Mutating a minibinder against a bacterial DUF5348 protein

The target was a bacterial DUF5348 domain-containing protein.

Target sequence: MKQGSLFYDPSSERMDIRFGLESYYGGLHCGTGMDVLINGKWVPTRIELGEDWYLVGIKTDNISGLVVRL

Starting minibinder: MTQQEFWQRLNALVDQLGGPRPPPKPPDPNGPAYKNYKNGYYYGPDGKARPIEYDKPPKPRKPAPKSERRRILQRIRELIEQYQREQAAA

A model of the two together, with the target as the first chain:
Amino acid sequence: MKQGSLFYDPSSERMDIRFGLESYYGGLHCGTGMDVLINGKWVPTRIELGEDWYLVGIKTDNISGLVVRL
Amino acid sequence: MTQQEFWQRLNALVDQLGGPRPPPKPPDPNGPAYKNYKNGYYYGPDGKARPIEYDKPPKPRKPAPKSERRRILQRIRELIEQYQREQAAA
């Protein structure tokens, strides 16, 4: 698994994962599964697009900056 | 600062550097997302059908000028050093 941080890329209008300064996942698609780090624990989830991008089952007001692995 | 705040700030600074991004990767045909594709459409948990998202090319991004790039890279260094000091003190 590779670990990174979620961010929004306005050039593609999708969320992406940053692994390093010049290293990206390459734009996330709806239904892509990952583990997200919440309160020190890895929680399995997937990313989806409703009104905004969200992680299924994850209660947060902002997914940007969350640490994920996939 | 929290880990999420650190990444949010880091990502914002790196975004200011600008420059082209690679096109989005296609969906993984062996991944769990592929189960929801049918006839070129993705069916999300809300029941809405969406076209495959990677068919739109990314918008072009201009890189920051060299003087701005130097300033942004220095701010990135300072942010990383601040976060590392905070983690070592905790």

All structures here were computed, and every statement about binding comes from a prediction of interface quality, with nothing measured.

The first variant carried Q4H, and its predicted effect was negative. In the binder's first helix, Gln4 had hydrogen-bonded to the backbone of target Asn62 and Ser64 while resting against Gly65 and Leu66. Histidine kept most of this but lost the bond to Asn62, perhaps because a rigid ring cannot place its polar atoms as freely as glutamine can. New contacts from binder Trp7 and Asn11 did not compensate, and the starting sequence remained the working design.

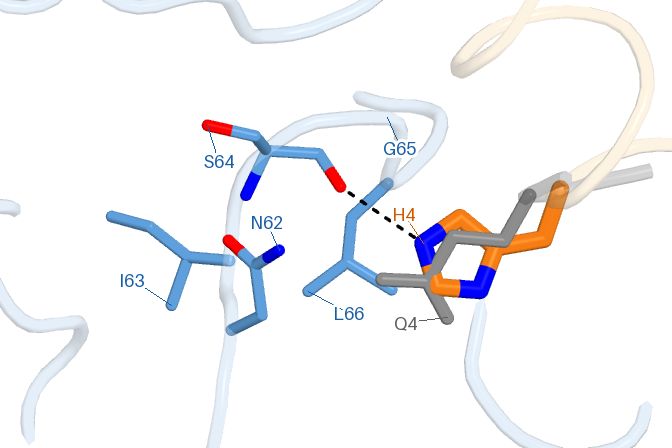
Q4H beside target Asn62 to Leu66, with the old side chain in gray, the new one in orange and target residues in blue. Here and below, any dashes link polar atoms that lie close in one sampled model; a bond that most other predictions lack is treated as absent in the text.

P45S left the ranking about the same. Pro45, in a binder loop, lay against target Glu48. Serine held that contact and added a hydrogen bond to target Tyr54, while binder Ala33 lost touch with target Gly31. An exposed hydrogen bond often earns little, since both partners must give up water to form it. The mutation was not kept.

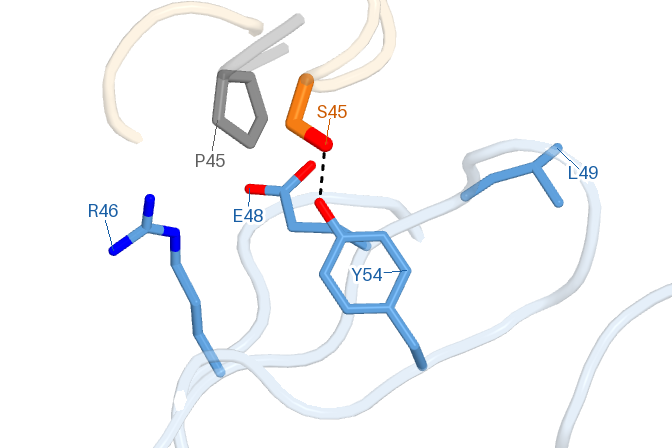
P45S with target Arg46, Glu48, Leu49 and Tyr54.

With L73R, the modelled interaction was essentially unchanged. Neither leucine nor arginine made steady contact with the target from this site in the binder's second helix, so the added charge had no apparent partner. Leu73 stayed.

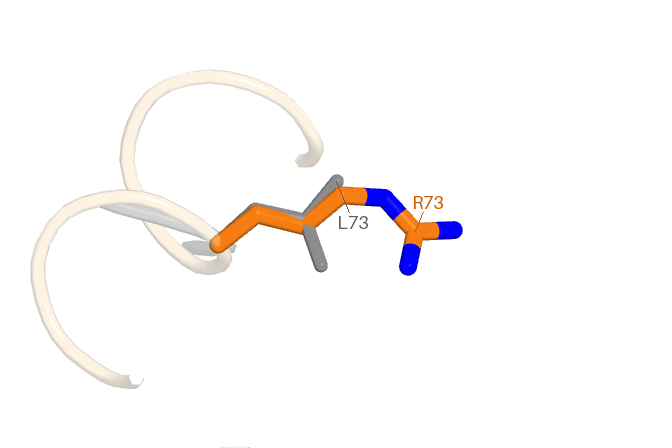
L73R, with no target residue near enough to draw.

The next variant combined V14K, K25L and R61Y, and it ranked far worse. Binder Val14, in the first helix, had touched target Arg18 and Leu21. Among the binder's loop residues, Lys25 had lain along target Tyr25 and made hydrogen bonds involving Tyr25, Gly26 and His29, while Arg61 had met Ser11. The variant could not be placed reliably on the target, so its contacts were unknown. A lysine beside target Arg18 might be repelled, and leucine has no side-chain hydrogen-bond donor, but no single mutation could be blamed. All were discarded.

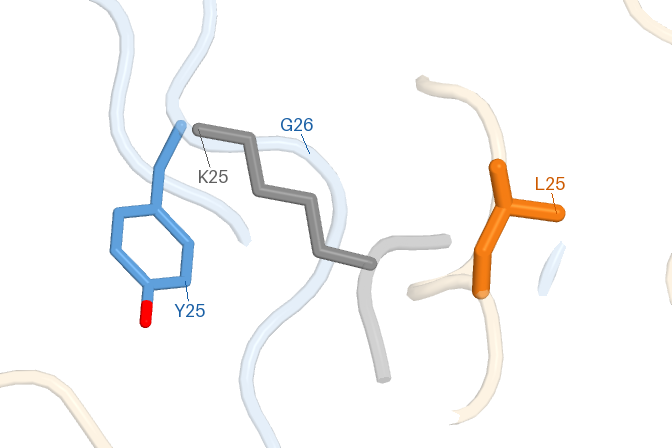
K25L near target Tyr25 and Gly26, with the variant laid onto the earlier design's pose.

V14W, tested alone, was predicted to weaken binding. Tryptophan retained valine's contacts with target Arg18 and Leu21 and reached Glu22 as well. Touching more of the target therefore brought no benefit, possibly because the large ring fitted awkwardly between the helix and the target surface. The working design kept Val14.

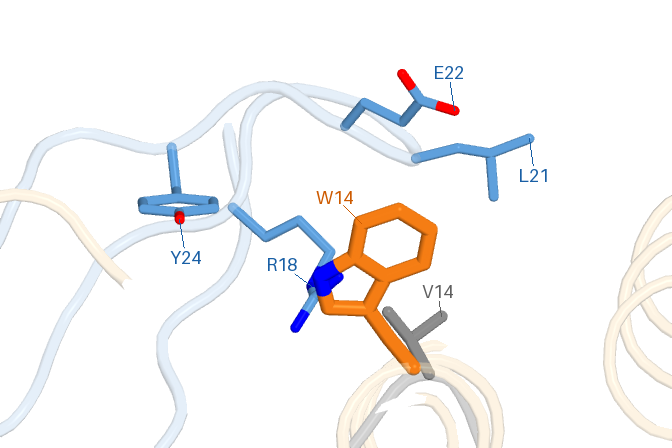
V14W with target Arg18, Leu21, Glu22 and Tyr24.

Together, the loop mutations P24E, P32L and Y37H had a negative predicted effect. Glu24 turned proline's contact with target Arg14 into a salt bridge. Leu32 settled against target Gly31 and Arg46, where proline had only grazed Gly31. His37 lost tyrosine's faint contact with target His29 and Cys30, and binder Ala33 and Tyr54 also lost their partners. Removing prolines may have loosened the loop enough to outweigh the salt bridge, though the separate effects could not be resolved. None was adopted.

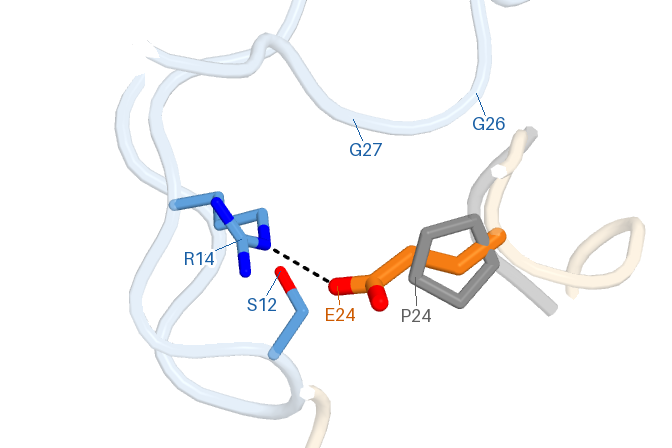
P24E with target Ser12, Arg14, Gly26 and Gly27.

A variant with V14A, P24T and E53D ranked better. Ala14 still touched target Arg18 but no longer Leu21. Thr24 kept proline's contact with target Arg14 and extended to Gly27 and His29, while loop residue Asp53, like the glutamate before it, only brushed Arg14. Elsewhere, binder Asn11 gained a hydrogen bond to target Ser5 and binder Arg69 formed a salt bridge with Glu22, although binder Lys25 lost its bonds to Tyr25 and Gly26. A smaller residue at 14 may have let the helix settle, or threonine may have fitted the target loop better. The gain could be credited only to the set, which became the working design.

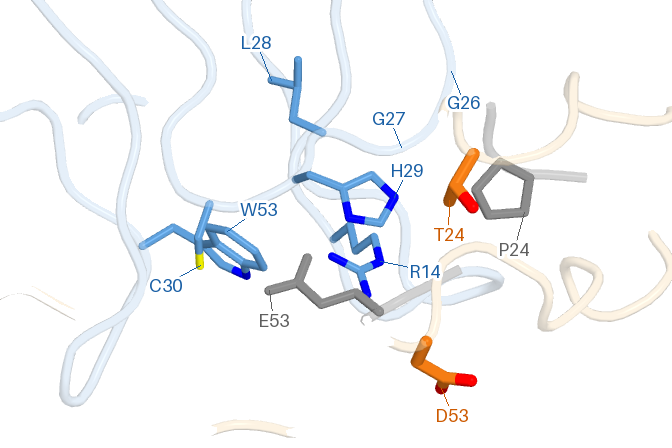
P24T and E53D with target Arg14, Gly26 to Cys30 and Trp53.

R21N made the modelled interaction weaker. From a binder loop, Arg21 had stretched across target Phe7 and Tyr24 and formed a salt bridge with Asp9, despite the like charge of target Arg18 nearby. The shorter, neutral asparagine gave all of this up for a hydrogen bond to Ser11. Binder Lys25 recovered its lost bonds, but Asn11, Ala14 and Lys59 each shed contacts. Arginine's reach and charge seemed to be worth the nearby repulsion, and it was retained.

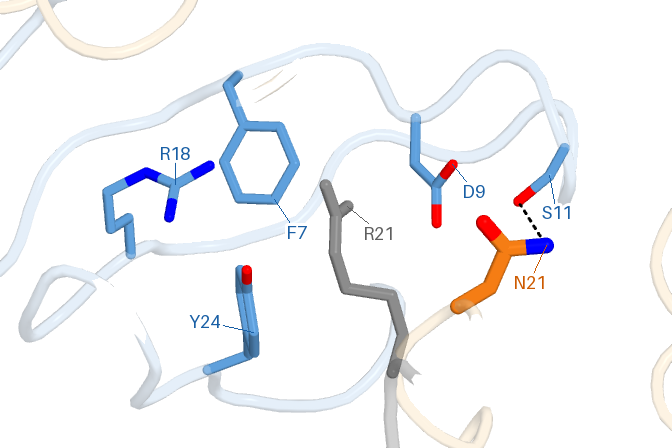
R21N with target Phe7, Asp9, Ser11, Arg18 and Tyr24.

For A14P, the predicted effect was strongly negative. Alanine had sat against target Arg18, whereas the proline variant yielded no dependable binding arrangement. Proline lacks the backbone hydrogen needed for helical hydrogen bonding, so it probably distorted the helix that also presented binder Gln4, Trp7, Gln8 and Asn11. Ala14 stayed.

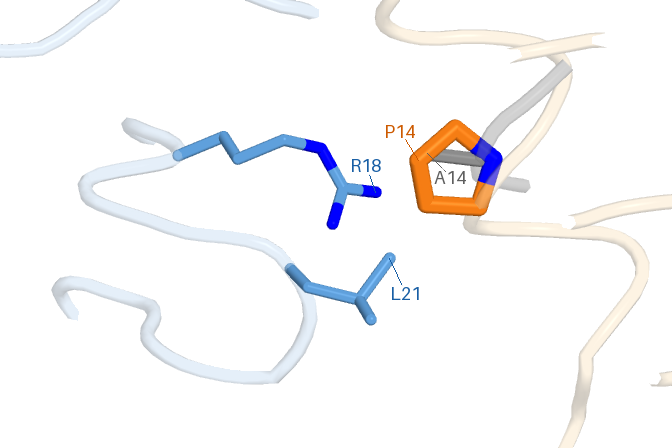
A14P with target Arg18 and Leu21.

A33G was predicted to strengthen binding. Ala33, in a binder loop, had simply rested against target Gly31, whereas glycine formed a hydrogen bond with it, main chain to main chain. Neighbouring binder Pro32 gained contacts with target Gly33 and Arg46, and binder Lys25 regained its bond to the Tyr25 backbone. Removing the methyl group probably let the loop approach more closely or adopt angles that alanine disfavors. The mutation joined the working design.

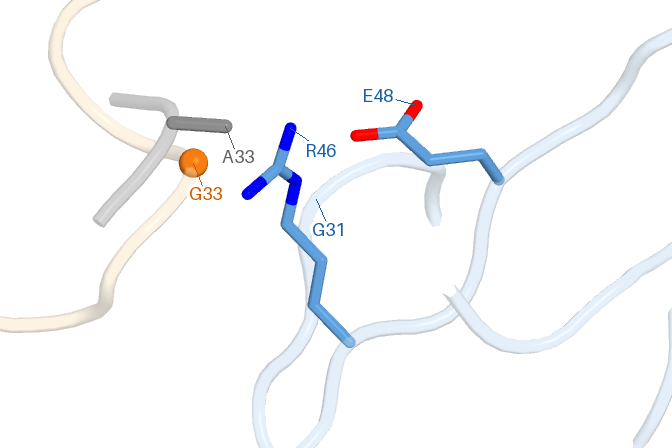
A33G with target Gly31, Arg46 and Glu48.

D55E had no appreciable predicted effect. It lengthened an acidic side chain in a binder loop, but neither version engaged the target consistently. Asp55 was left in place.

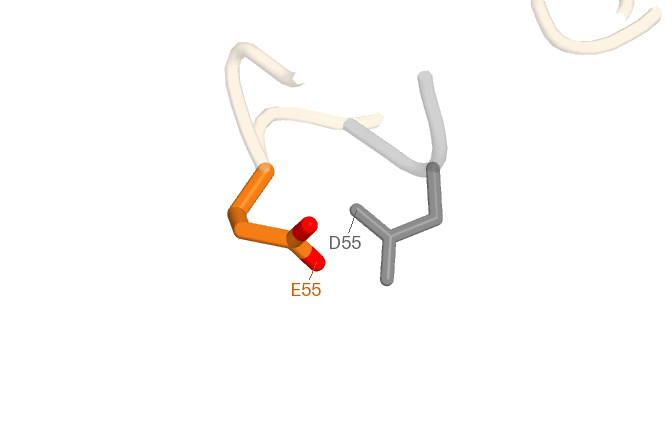
D55E, with the old binder laid onto the new pose and no target residue near enough to draw.

When A14I, R21V and K59S were combined, the modelled interaction became much weaker. Ile14 added contact with target Leu21 to that with Arg18. Val21 touched only Ser11, abandoning arginine's salt bridge to Asp9 and its contacts with Phe7 and Tyr24. Loop residue Ser59 stayed beside target Ser11 but lacked the main-chain hydrogen bond that Lys59 had made. Binder Pro58 also lost Ser11, and binder Arg69 its salt bridge to Glu22. Given the R21N result, removing Arg21 was a likely contributor, though its share was unknown. The variant was dropped.

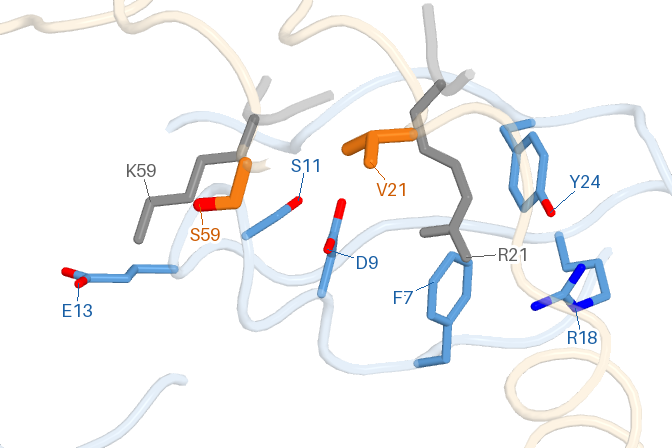
R21V and K59S with target Phe7, Asp9, Ser11, Glu13, Arg18 and Tyr24.

P45L ranked about level with the working design. Leucine traded proline's contact with target Glu48 for one with Val56, and binder Pro58 slipped away from target Ser11. Since both a small polar residue and a larger greasy one had been neutral here, position 45 appeared tolerant. Proline was kept.

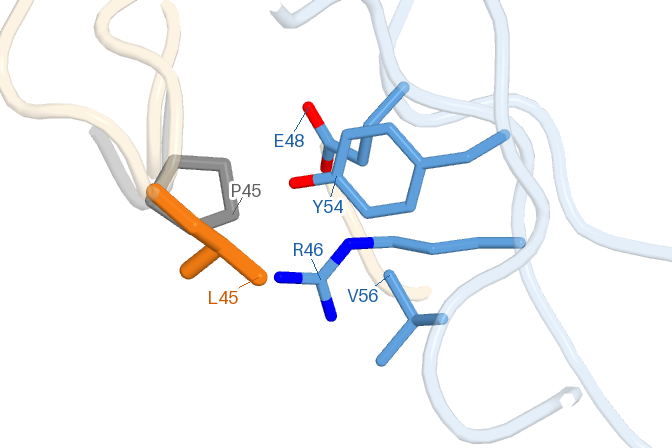
P45L with target Arg46, Glu48, Tyr54 and Val56.

Y37S ranked worse. In the working design, binder Tyr37 now hydrogen-bonded to the backbone of target Cys30. Serine also has a hydroxyl, but it made no lasting contact, presumably because it was too short. The bond from binder Gly33 to target Gly31 vanished too, along with contacts from binder Pro32 and Tyr42, suggesting that the tyrosine helped hold this region in place. Tyr37 remained.

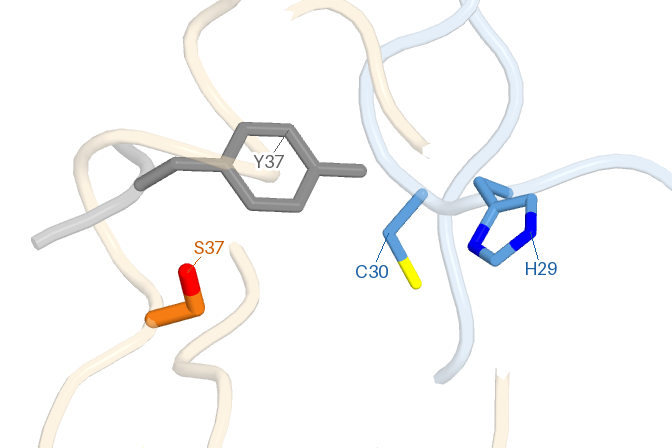
Y37S with target His29 and Cys30.

After P58V, predicted binding was much the same. Pro58, in a binder loop, had leaned on target Ser11, which valine scarcely reached. That contact seemed to contribute little, and the mutation was not carried forward.

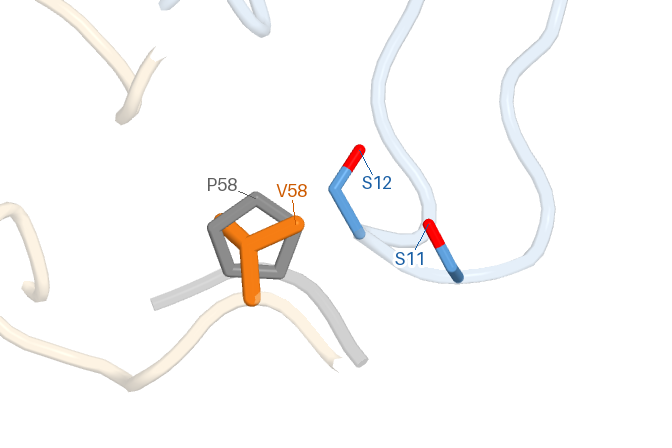
P58V with target Ser11 and Ser12.

G31D had a positive predicted effect. Binder Gly31, in a loop, had made no stable contact with the target. Aspartate hydrogen-bonded to target His29 and lay against Thr32. Further along the interface, binder Pro22 met target Gly26, and binder Thr24 made contact with Arg14 and bonded to the Gly27 backbone. A short carboxylate is a good acceptor for a histidine, and this new attachment may have steadied the whole loop. The mutation was kept.

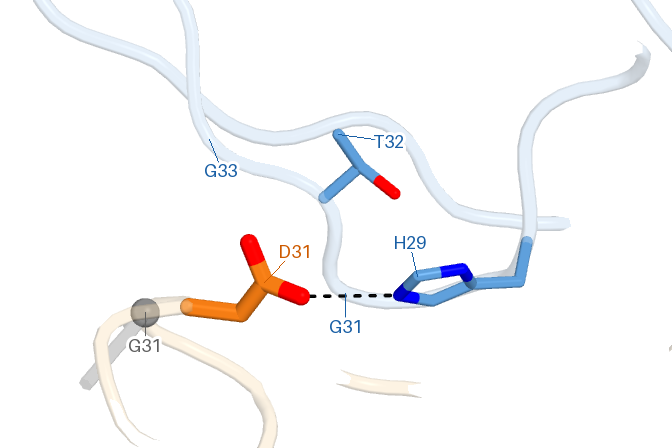
G31D with target His29, Gly31, Thr32 and Gly33.

That variant was the best overall. It carried V14A, P24T, G31D, A33G and E53D, ranked far better than the starting design, and had a confidently predicted interface.

Final minibinder: MTQQEFWQRLNALADQLGGPRPPTKPPDPNDPGYKNYKNGYYYGPDGKARPIDYDKPPKPRKPAPKSERRRILQRIRELIEQYQREQAAA

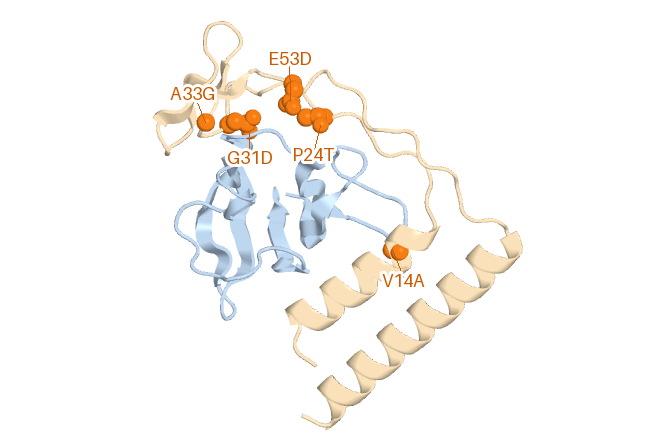
The final complex, with the target in pale blue, the binder in pale orange and side chains that differ from the start as orange spheres.

For this target, the predictions favored a binder that combined an intact helix with a closely fitted loop. On the helix, Gln4 was preferred to histidine for bonding to the backbone of target Asn62 and Ser64. Binder Trp7, Gln8 and Asn11 also lined this face but were never varied. Position 14, facing target Arg18, seemed best kept small and helix-compatible, although alanine was adopted only in combination. Position 21 favored arginine, long enough to cover target Phe7 and Tyr24 and charged to pair with Asp9.

Along the target stretch from Tyr25 to Gly33, the predictions favored well-placed hydrogen bonds: binder Asp31 to His29, binder Gly33 to the Gly31 backbone, and the long aromatic Tyr37 to the Cys30 backbone. Binder Thr24 and Lys25 bonded here too, and Asp53 ended in a salt bridge with target Arg14, but their individual value was not isolated. The substitutions tried at binder positions 45, 55, 58 and 73 made little difference. The models argued against tryptophan or proline at 14, against shortening Arg21 or Tyr37, and against assuming that an extra contact or salt bridge would by itself improve a design.